# Recognition of a LytTR-type domain protein by a helical minibinder

The target is an HTH LytTR-type domain-containing protein from Thomasclavelia. The sequence used here may be only part of the full protein.

Target sequence: MIIALIDSNNEELDITNSFIKNEIQKYTSNFIIEKIDNPLTLDFNKYYDVLFLEIEMPKDGIELAKEYLKYHKTTKIIFISNNIERVFDTFDVHPFYFIKKEYLKSTISKVIKSLINKIDINNAYISVKTNIGLIDIKVNNIKYIKCDKHYCLFFTTDKIYKVRDTIINILLKITSKNFSRIHQSIIVNWQYVEEFKYNTIKIDQEYLPISRTYLAECKNYYQNFIKN

The starting design is an 84-residue minibinder: MREEFKEFLKERSIIFVELSQKYDEDFLKFEGAFDMLNILLNEPSKESLKEAIEYLKELAEFDKENREFFEEFIKFLEEELKEL

Predicted structure:
Amino acid sequence: MIIALIDSNNEELDITNSFIKNEIQKYTSNFIIEKIDNPLTLDFNKYYDVLFLEIEMPKDGIELAKEYLKYHKTTKIIFISNNIERVFDTFDVHPFYFIKKEYLKSTISKVIKSLINKIDINNAYISVKTNIGLIDIKVNNIKYIKCDKHYCLFFTTDKIYKVRDTIINILLKITSKNFSRIHQSIIVNWQYVEEFKYNTIKIDQEYLPISRTYLAECKNYYQNFIKN
Amino acid sequence: MREEFKEFLKERSIIFVELSQKYDEDFLKFEGAFDMLNILLNEPSKESLKEAIEYLKELAEFDKENREFFEEFIKFLEEELKEL
Repeated sequence: MIIALIDSNNEELDITNSFIKNEIQKYTSNFIIEKIDNPLTLDFNKYYDVLFLEIEMPKDGIELAKEYLKYHKTTKIIFISNNIERVFDTFDVHPFYFIKKEYLKSTISKVIKSLINKIDINNAYISVKTNIGLIDIKVNNIKYIKCDKHYCLFFTTDKIYKVRDTIINILLKITSKNFSRIHQSIIVNWQYVEEFKYNTIKIDQEYLPISRTYLAECKNYYQNFIKN
Repeated sequence: MREEFKEFLKERSIIFVELSQKYDEDFLKFEGAFDMLNILLNEPSKESLKEAIEYLKELAEFDKENREFFEEFIKFLEEELKEL
């Protein structure tokens, strides 16, 4: 789980980080919290599962969230601020929650519990072999995978990885319900599918073919996926 | 959407945050409040107003100390439902 905590006040940043860390570690040891004390340094190409955001910063936290979500639509937004008068404005970004800072200690445990239940546990990493060695790829960052015998291209939110593996072995490593094999050489993540037409799927302006073998299964999955 | 409805929701969103967070044991009951407010602000309908009224009635039974707040909210939504 990859988390950004953004607050221009360093003392409050450290306090909030301590509370979040103490609660998340009850559920998982596999997480990173990145403390960001300058909102202008947020890297919009970097995927986070969750942004915890103060509103009252030199860069308005609601505007920052709105800009970030243009790149990462699945990221959960939690505001942590004493400026409760702005809570109405936060609904423009469909936040997961708003925590009033003075109640942080009493509220954070329940918010984290609810957050963990909402985040797909299949957001785990997979270890893959590349030309630079063994690397970990976050499963939720994978848009689609194209394989050619013993090499697979992982098209992700940040870059394309060339992985030495077979499609069968990759399917065994990815346990997420959001992934389906659509072709002898193609796996897709349904979270990134923009269009499903006839026997093709659109992701990133690319049209990916669905082979006849997988078509019925893909239609059923897509219909159930958009209902949820 | 009527401006009176938006102003009413604006004021109540602040109060919802106070109620849900000041009284720690009530958080799980108020967890859906953000979803309810988001729907009422962006996609009001007969169905969403009825669902919100049912949710608020459940909150009123759960948190009897604030029953009057929830009943006032329900009354306002029932009046808005007549406009739809």

The site on the target combines a hydrophobic patch (Ile84, Val87, Phe88, Phe91), a strand running from Tyr97 to Lys100, a loop bearing Tyr103, and a helix presenting Ser106, Thr107 and Lys110. The binder meets this surface with its first three helices.

All structures and effects on binding described here come from calculation, not from experiment. Each round is compared with the baseline, the best design up to that point.

## Round 1: S13L

Ser13, in the binder's first helix, only grazes the target's Val87, Phe88 and Phe91. Replacing it with leucine is predicted to diminish binding. The variant has no reliably modelled position on the target, so its contacts are unknown. Leucine suits such neighbours chemically, but there may be too little room for it.

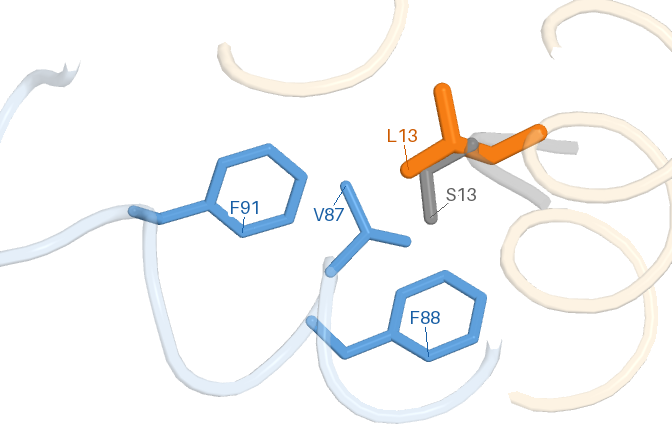
S13L beside the target's Val87, Phe88 and Phe91, with the old side chain in gray, the new one in orange and target residues in blue. Dashes in these pictures mark polar contacts in a single prediction; the discussion ignores those that don't recur across predictions.

## Round 2: S20E

The binder's Ser20, further along the same helix, forms a hydrogen bond with the target's Tyr97. With glutamate here, predicted binding is essentially unchanged, and the baseline stands. Glu20 makes no lasting contact with the target, which suggests that the serine's hydrogen bond is worth little.

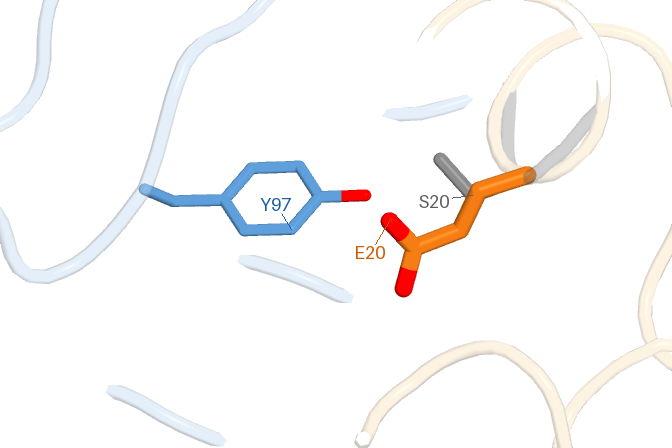
S20E next to the target's Tyr97.

## Round 3: S13L and V17S

S13L is now paired with a substitution at the binder's Val17, which rests against the target's Ile84 and Val87, next to the patch that Ser13 grazes. The pair is predicted to diminish binding sharply, and no dependable complex emerges. Since S13L alone costs less on this baseline, V17S appears to add to the loss, probably by putting a hydroxyl where the target offers hydrocarbon.

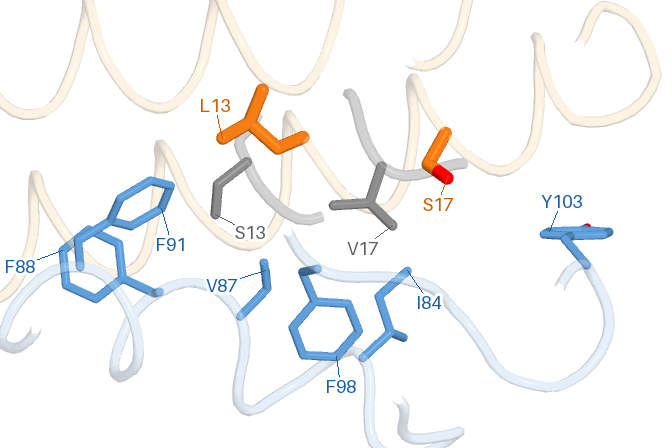
V17S and S13L, laid onto the earlier pose, among the target's Ile84, Val87, Phe88, Phe91, Phe98 and Tyr103.

## Round 4: D24R

Asp24, in the binder's second helix, lies against the target's Ser106 and holds its Lys110 through a salt bridge and a backbone hydrogen bond. Arginine in its place is predicted to diminish binding greatly. The variant's placement is uncertain, but a likely cause is that a longer, positive side chain turns attraction to the lysine into repulsion.

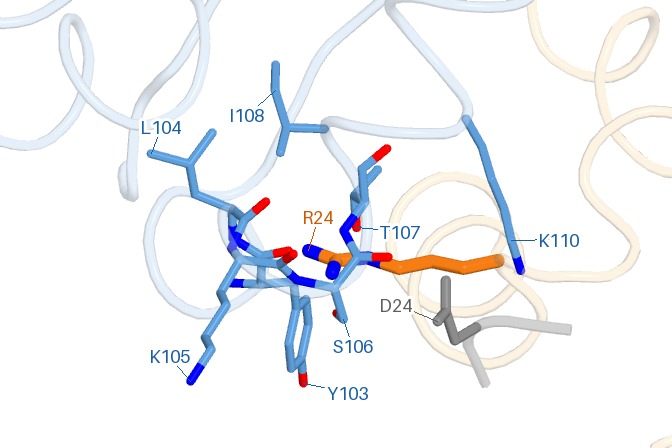
D24R, laid onto the earlier pose, near the target's Ser106, Thr107 and Lys110.

## Round 5: K22W

The binder's Lys22, at the end of the first helix, leans on the ring of the target's Tyr103. Tryptophan here is predicted to diminish binding, and the model settles on no clear arrangement. A rigid indole may fit beside the tyrosine less easily than a flexible lysine does.

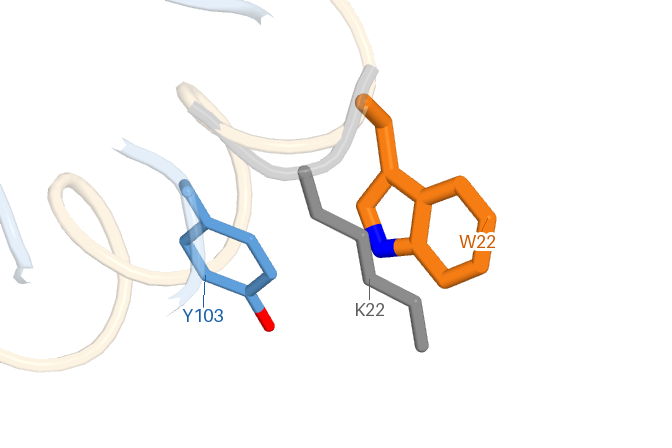
K22W, laid onto the earlier pose, beside the target's Tyr103.

## Round 6: L41G

Leu41, in the binder's third helix, presses against the target's Phe88 and Phe91. Removing its side chain is predicted to boost binding greatly, and L41G becomes the baseline.

Gly41 hardly reaches Phe88, but the binder's first helix makes new contacts: Lys6 and Leu9 with the target's Phe88, and Ser13 with its Val87. The binder's Val17 parts from Ile84, and its Gln21 from Tyr97. Glycine usually destabilizes a helix, so the gain probably comes from the space it frees. The leucine may have propped the first helix away from the aromatic patch, even while making plausible contacts of its own.

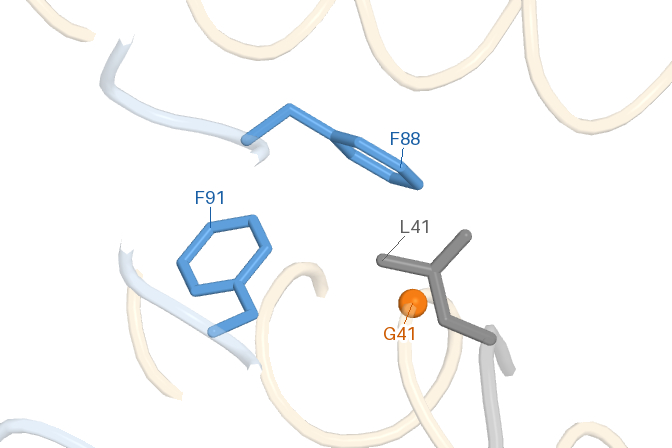
L41G facing the target's Phe88 and Phe91.

## Round 7: I14E

Ile14, in the binder's first helix, sits against the target's Ile84 and Glu85. A change to glutamate is predicted to diminish binding severely, leaving no trustworthy model of the complex. The substitution presumably both removes a nonpolar partner for Ile84 and brings a like charge close to Glu85.

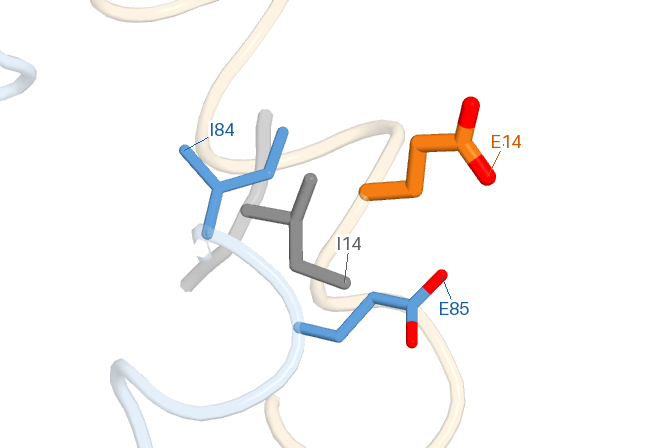
I14E beside the target's Ile84 and Glu85.

## Round 8: L28E and E51N

Leu28, in the binder's second helix, just brushes the target's Lys110, while Glu51, in the fourth, has no persistent contact with the target. Together the substitutions are predicted to boost binding, and both join L41G in the baseline.

Neither new residue touches the target consistently. Elsewhere, the binder's Asp24 comes against Ser106, and its Ser13 draws back from Val87. Glu28 might offer Lys110 a favorable charge at a distance, but the contacts do not explain the gain, and neither substitution can be credited alone.

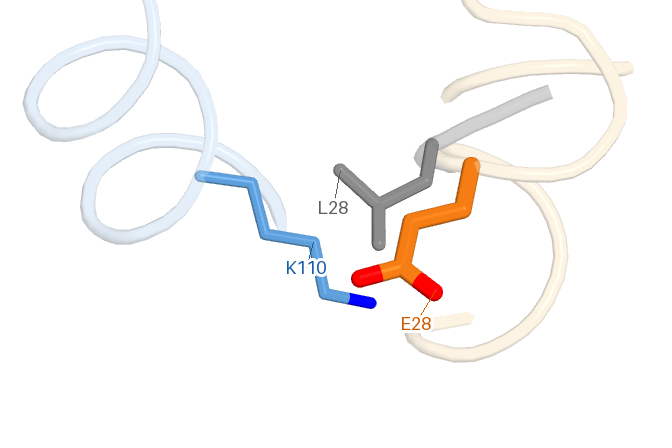
L28E near the target's Lys110.

## Round 9: S20E

In the present baseline, the binder's Ser20 makes only glancing contact with the target's Tyr97. Glutamate is predicted to leave binding about the same, and it is not retained. This time Glu20 lies along Tyr97 and hydrogen-bonds to it, as does the binder's Gln21. Such polar contacts may merely repay the cost of displacing water.

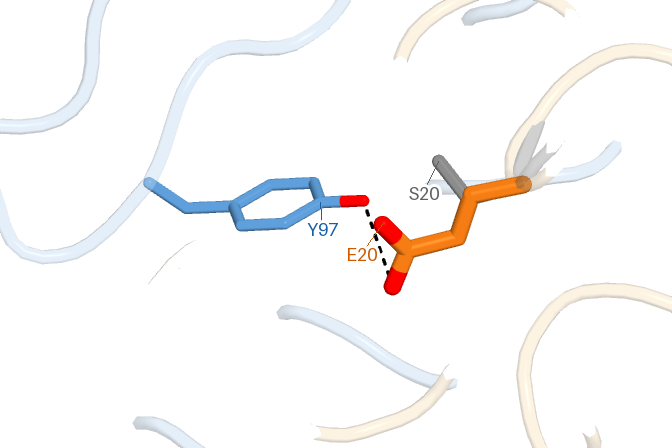
S20E alongside the target's Tyr97.

## Round 10: S13L

The binder's Ser13 again lies at the fringe of the target's Val87, Phe88 and Phe91, now with glycine at binder position 41. Leucine is predicted to diminish binding.

Leu13 does nestle against these residues, and the binder's Val17 reaches the target's Phe98. However, the binder's Asp24 loses Ser106, and its Phe34 loses Phe96. As in round 1, bulk may be the difficulty, with a better local fit shifting the rest of the interface.

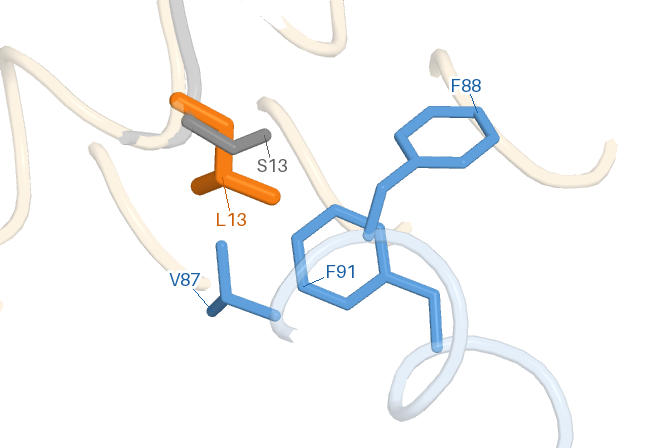
S13L with the target's Val87, Phe88 and Phe91.

## Round 11: E18S and K22L

The binder's Glu18 forms a salt bridge with the target's Lys100 and both touches and hydrogen-bonds to its Tyr103. One helical turn away, the binder's Lys22 also meets that tyrosine. Changing both is predicted to diminish binding sharply, and the binding mode becomes uncertain. Serine cannot supply the salt bridge and leucine changes the cover over Tyr103, but their effects cannot be separated.

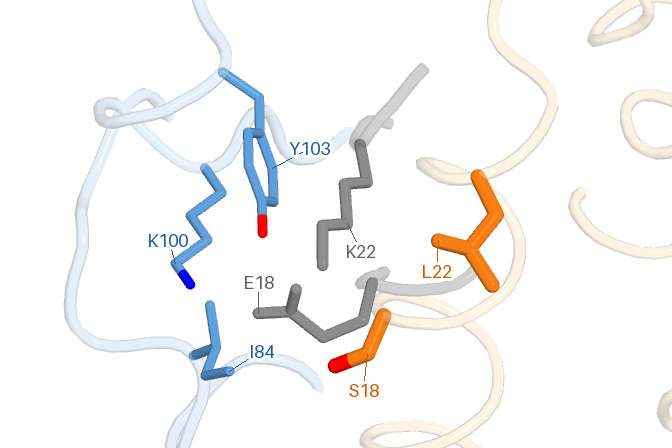
E18S and K22L, laid onto the earlier pose, near the target's Ile84, Lys100 and Tyr103.

## Round 12: K10M and F34L

Lys10, in the binder's first helix, lies across the target's Phe88. Phe34, in the third, is cradled by the target's Phe91, Pro95, Phe96, Tyr97 and Phe98. The two substitutions are predicted to diminish binding greatly, with no well-defined complex. Leucine may fill this largely aromatic hollow poorly, although K10M could share the responsibility.

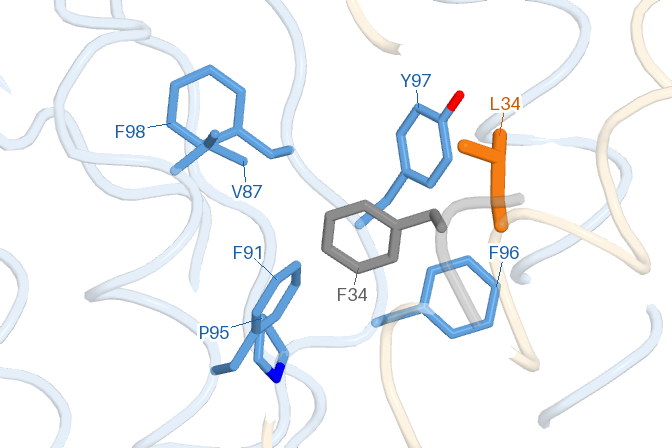
F34L, laid onto the earlier pose, among the target's Val87, Phe91 and Pro95 to Phe98.

## Round 13: S13L and G41L

The binder's Ser13 skims the target's Val87, Phe88 and Phe91, and its Gly41 scarcely meets Phe88. Leucine at both positions is predicted to diminish binding severely, and the variant cannot be placed reliably. The loss exceeds that of S13L alone in round 10, supporting the inference that a leucine at position 41 obstructs the fit.

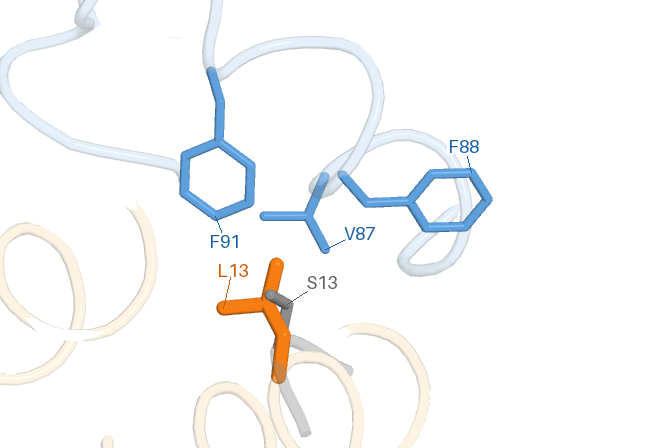
S13L facing the target's Val87, Phe88 and Phe91.

## Round 14: L9F and K22Q

These substitutions lie toward opposite ends of the binder's first helix, where Leu9 contacts the target's Phe88 and Lys22 its Tyr103. The combination is predicted to diminish binding.

Phe9 reaches both Phe88 and Phe91, and Gln22 adds a hydrogen bond while staying against Tyr103. The binder's Val17 trades Val87 for Ile84, its Gln21 loses Ile99, and its Asp24 loses Ser106. Its Glu18 moves against Lys100 but also approaches the target's like-charged Glu102. The helix seems to shift unfavorably, and either substitution could be the cause.

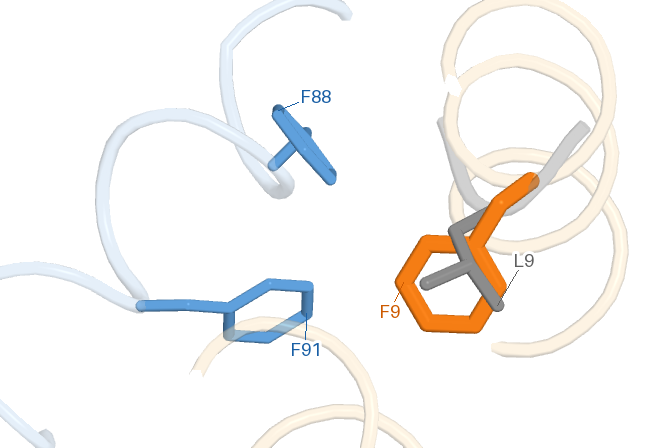
L9F beside the target's Phe88 and Phe91.

## Round 15: Q21W

The binder's Gln21 hydrogen-bonds to the target's backbone at Phe98 and Lys100, fits among its Ile99, Tyr103 and Thr107, and makes a backbone hydrogen bond to its Ser106. Tryptophan is predicted to diminish binding greatly, and no convincing complex results. A glutamine amide can both donate and accept hydrogen bonds along a strand edge. An indole can only donate, and is probably too large for this niche.

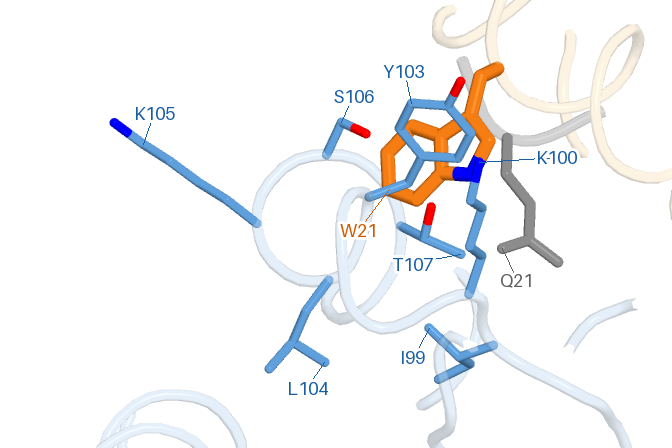
Q21W, laid onto the earlier pose, amid the target's Ile99, Lys100, Tyr103, Ser106 and Thr107.

## Round 16: K22E

This substitution reverses the charge of the binder's Lys22, which rests on the target's Tyr103. It is predicted to diminish binding.

Glu22 stays against Tyr103 and hydrogen-bonds to it, but the binder's Glu18 loses its hold on that tyrosine, and Asp24 leaves the target's Ser106. The binder gains contacts from Ser13 to Phe91, Val17 to Ile84 and Ser20 to Tyr97, apparently without making up the difference. Lysine may suit this position because it covers the ring without repelling Glu18 or competing with it.

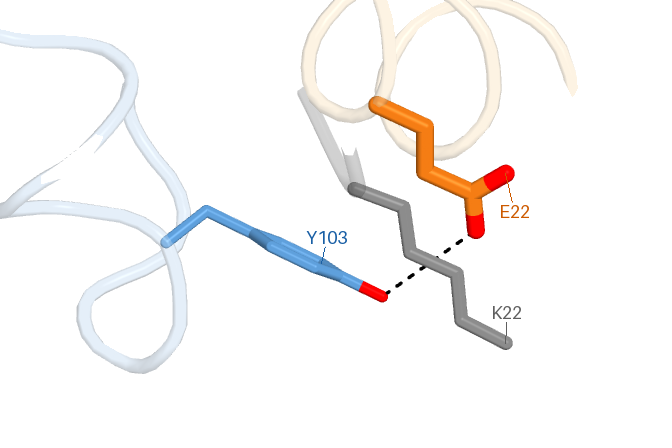
K22E against the target's Tyr103.

## Round 17: E25D and F34L

Glu25, in the binder's second helix, is in marginal contact with the target's Lys110, while the binder's Phe34 occupies the hollow formed by the target's Phe91 and Pro95 to Phe98. The pair is predicted to diminish binding sharply, leaving the binder's position unresolved. E25D is a mild change at the periphery, and F34L also features in the large loss of round 12. The missing ring is thus the likelier cause, though F34L is never tested alone.

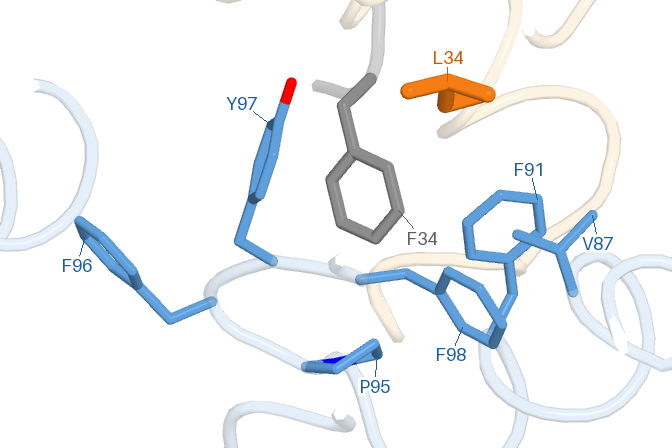
F34L, laid onto the earlier pose, surrounded by the target's Val87, Phe91 and Pro95 to Phe98.

## The resulting design

The best design overall is that of round 8, carrying L28E, L41G and E51N. It is predicted to bind far better than the starting design, and its interface is modelled with confidence.

Final sequence: MREEFKEFLKERSIIFVELSQKYDEDFEKFEGAFDMLNILGNEPSKESLKNAIEYLKELAEFDKENREFFEEFIKFLEEELKEL

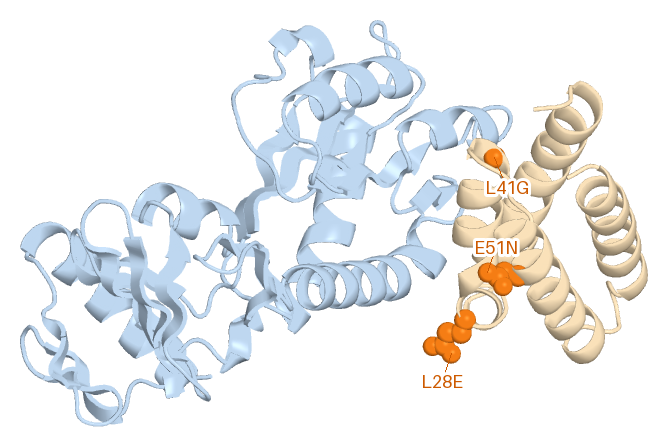
The final complex, with the target in pale blue, the binder in pale orange and the side chains that differ from the start as orange spheres.

## What this target wants from a binder

At the hydrophobic patch, the predictions favor a close approach with modest side chains. The binder's Lys6, Leu9 and Lys10 cover the target's Phe88, while nonpolar Ile14 and Val17 meet its Ile84 and Val87. Positions 13 and 41 do best small, as serine and glycine. In the third helix, an aromatic ring at 34 appears important, with Leu37, Asn38 and Asn42 gathered around the target's Phe91.

Across the rest of the site, the predictions favor matched polar groups: glutamine at binder position 21 for the strand backbone, glutamate at 18 and lysine at 22 around the target's Lys100 and Tyr103, and aspartate at 24 near its Lys110. The binder's Phe27 adds nonpolar contact with Tyr97 and Val111, and position 20 accepts serine or glutamate.

The predictions argue against leucine at 13 or 41, tryptophan at 21 or 22, glutamate at 14 or 22, serine at 17 and arginine at 24. They also show that a side chain with more contacts need not make a better design, because the fit of the whole interface can change with it.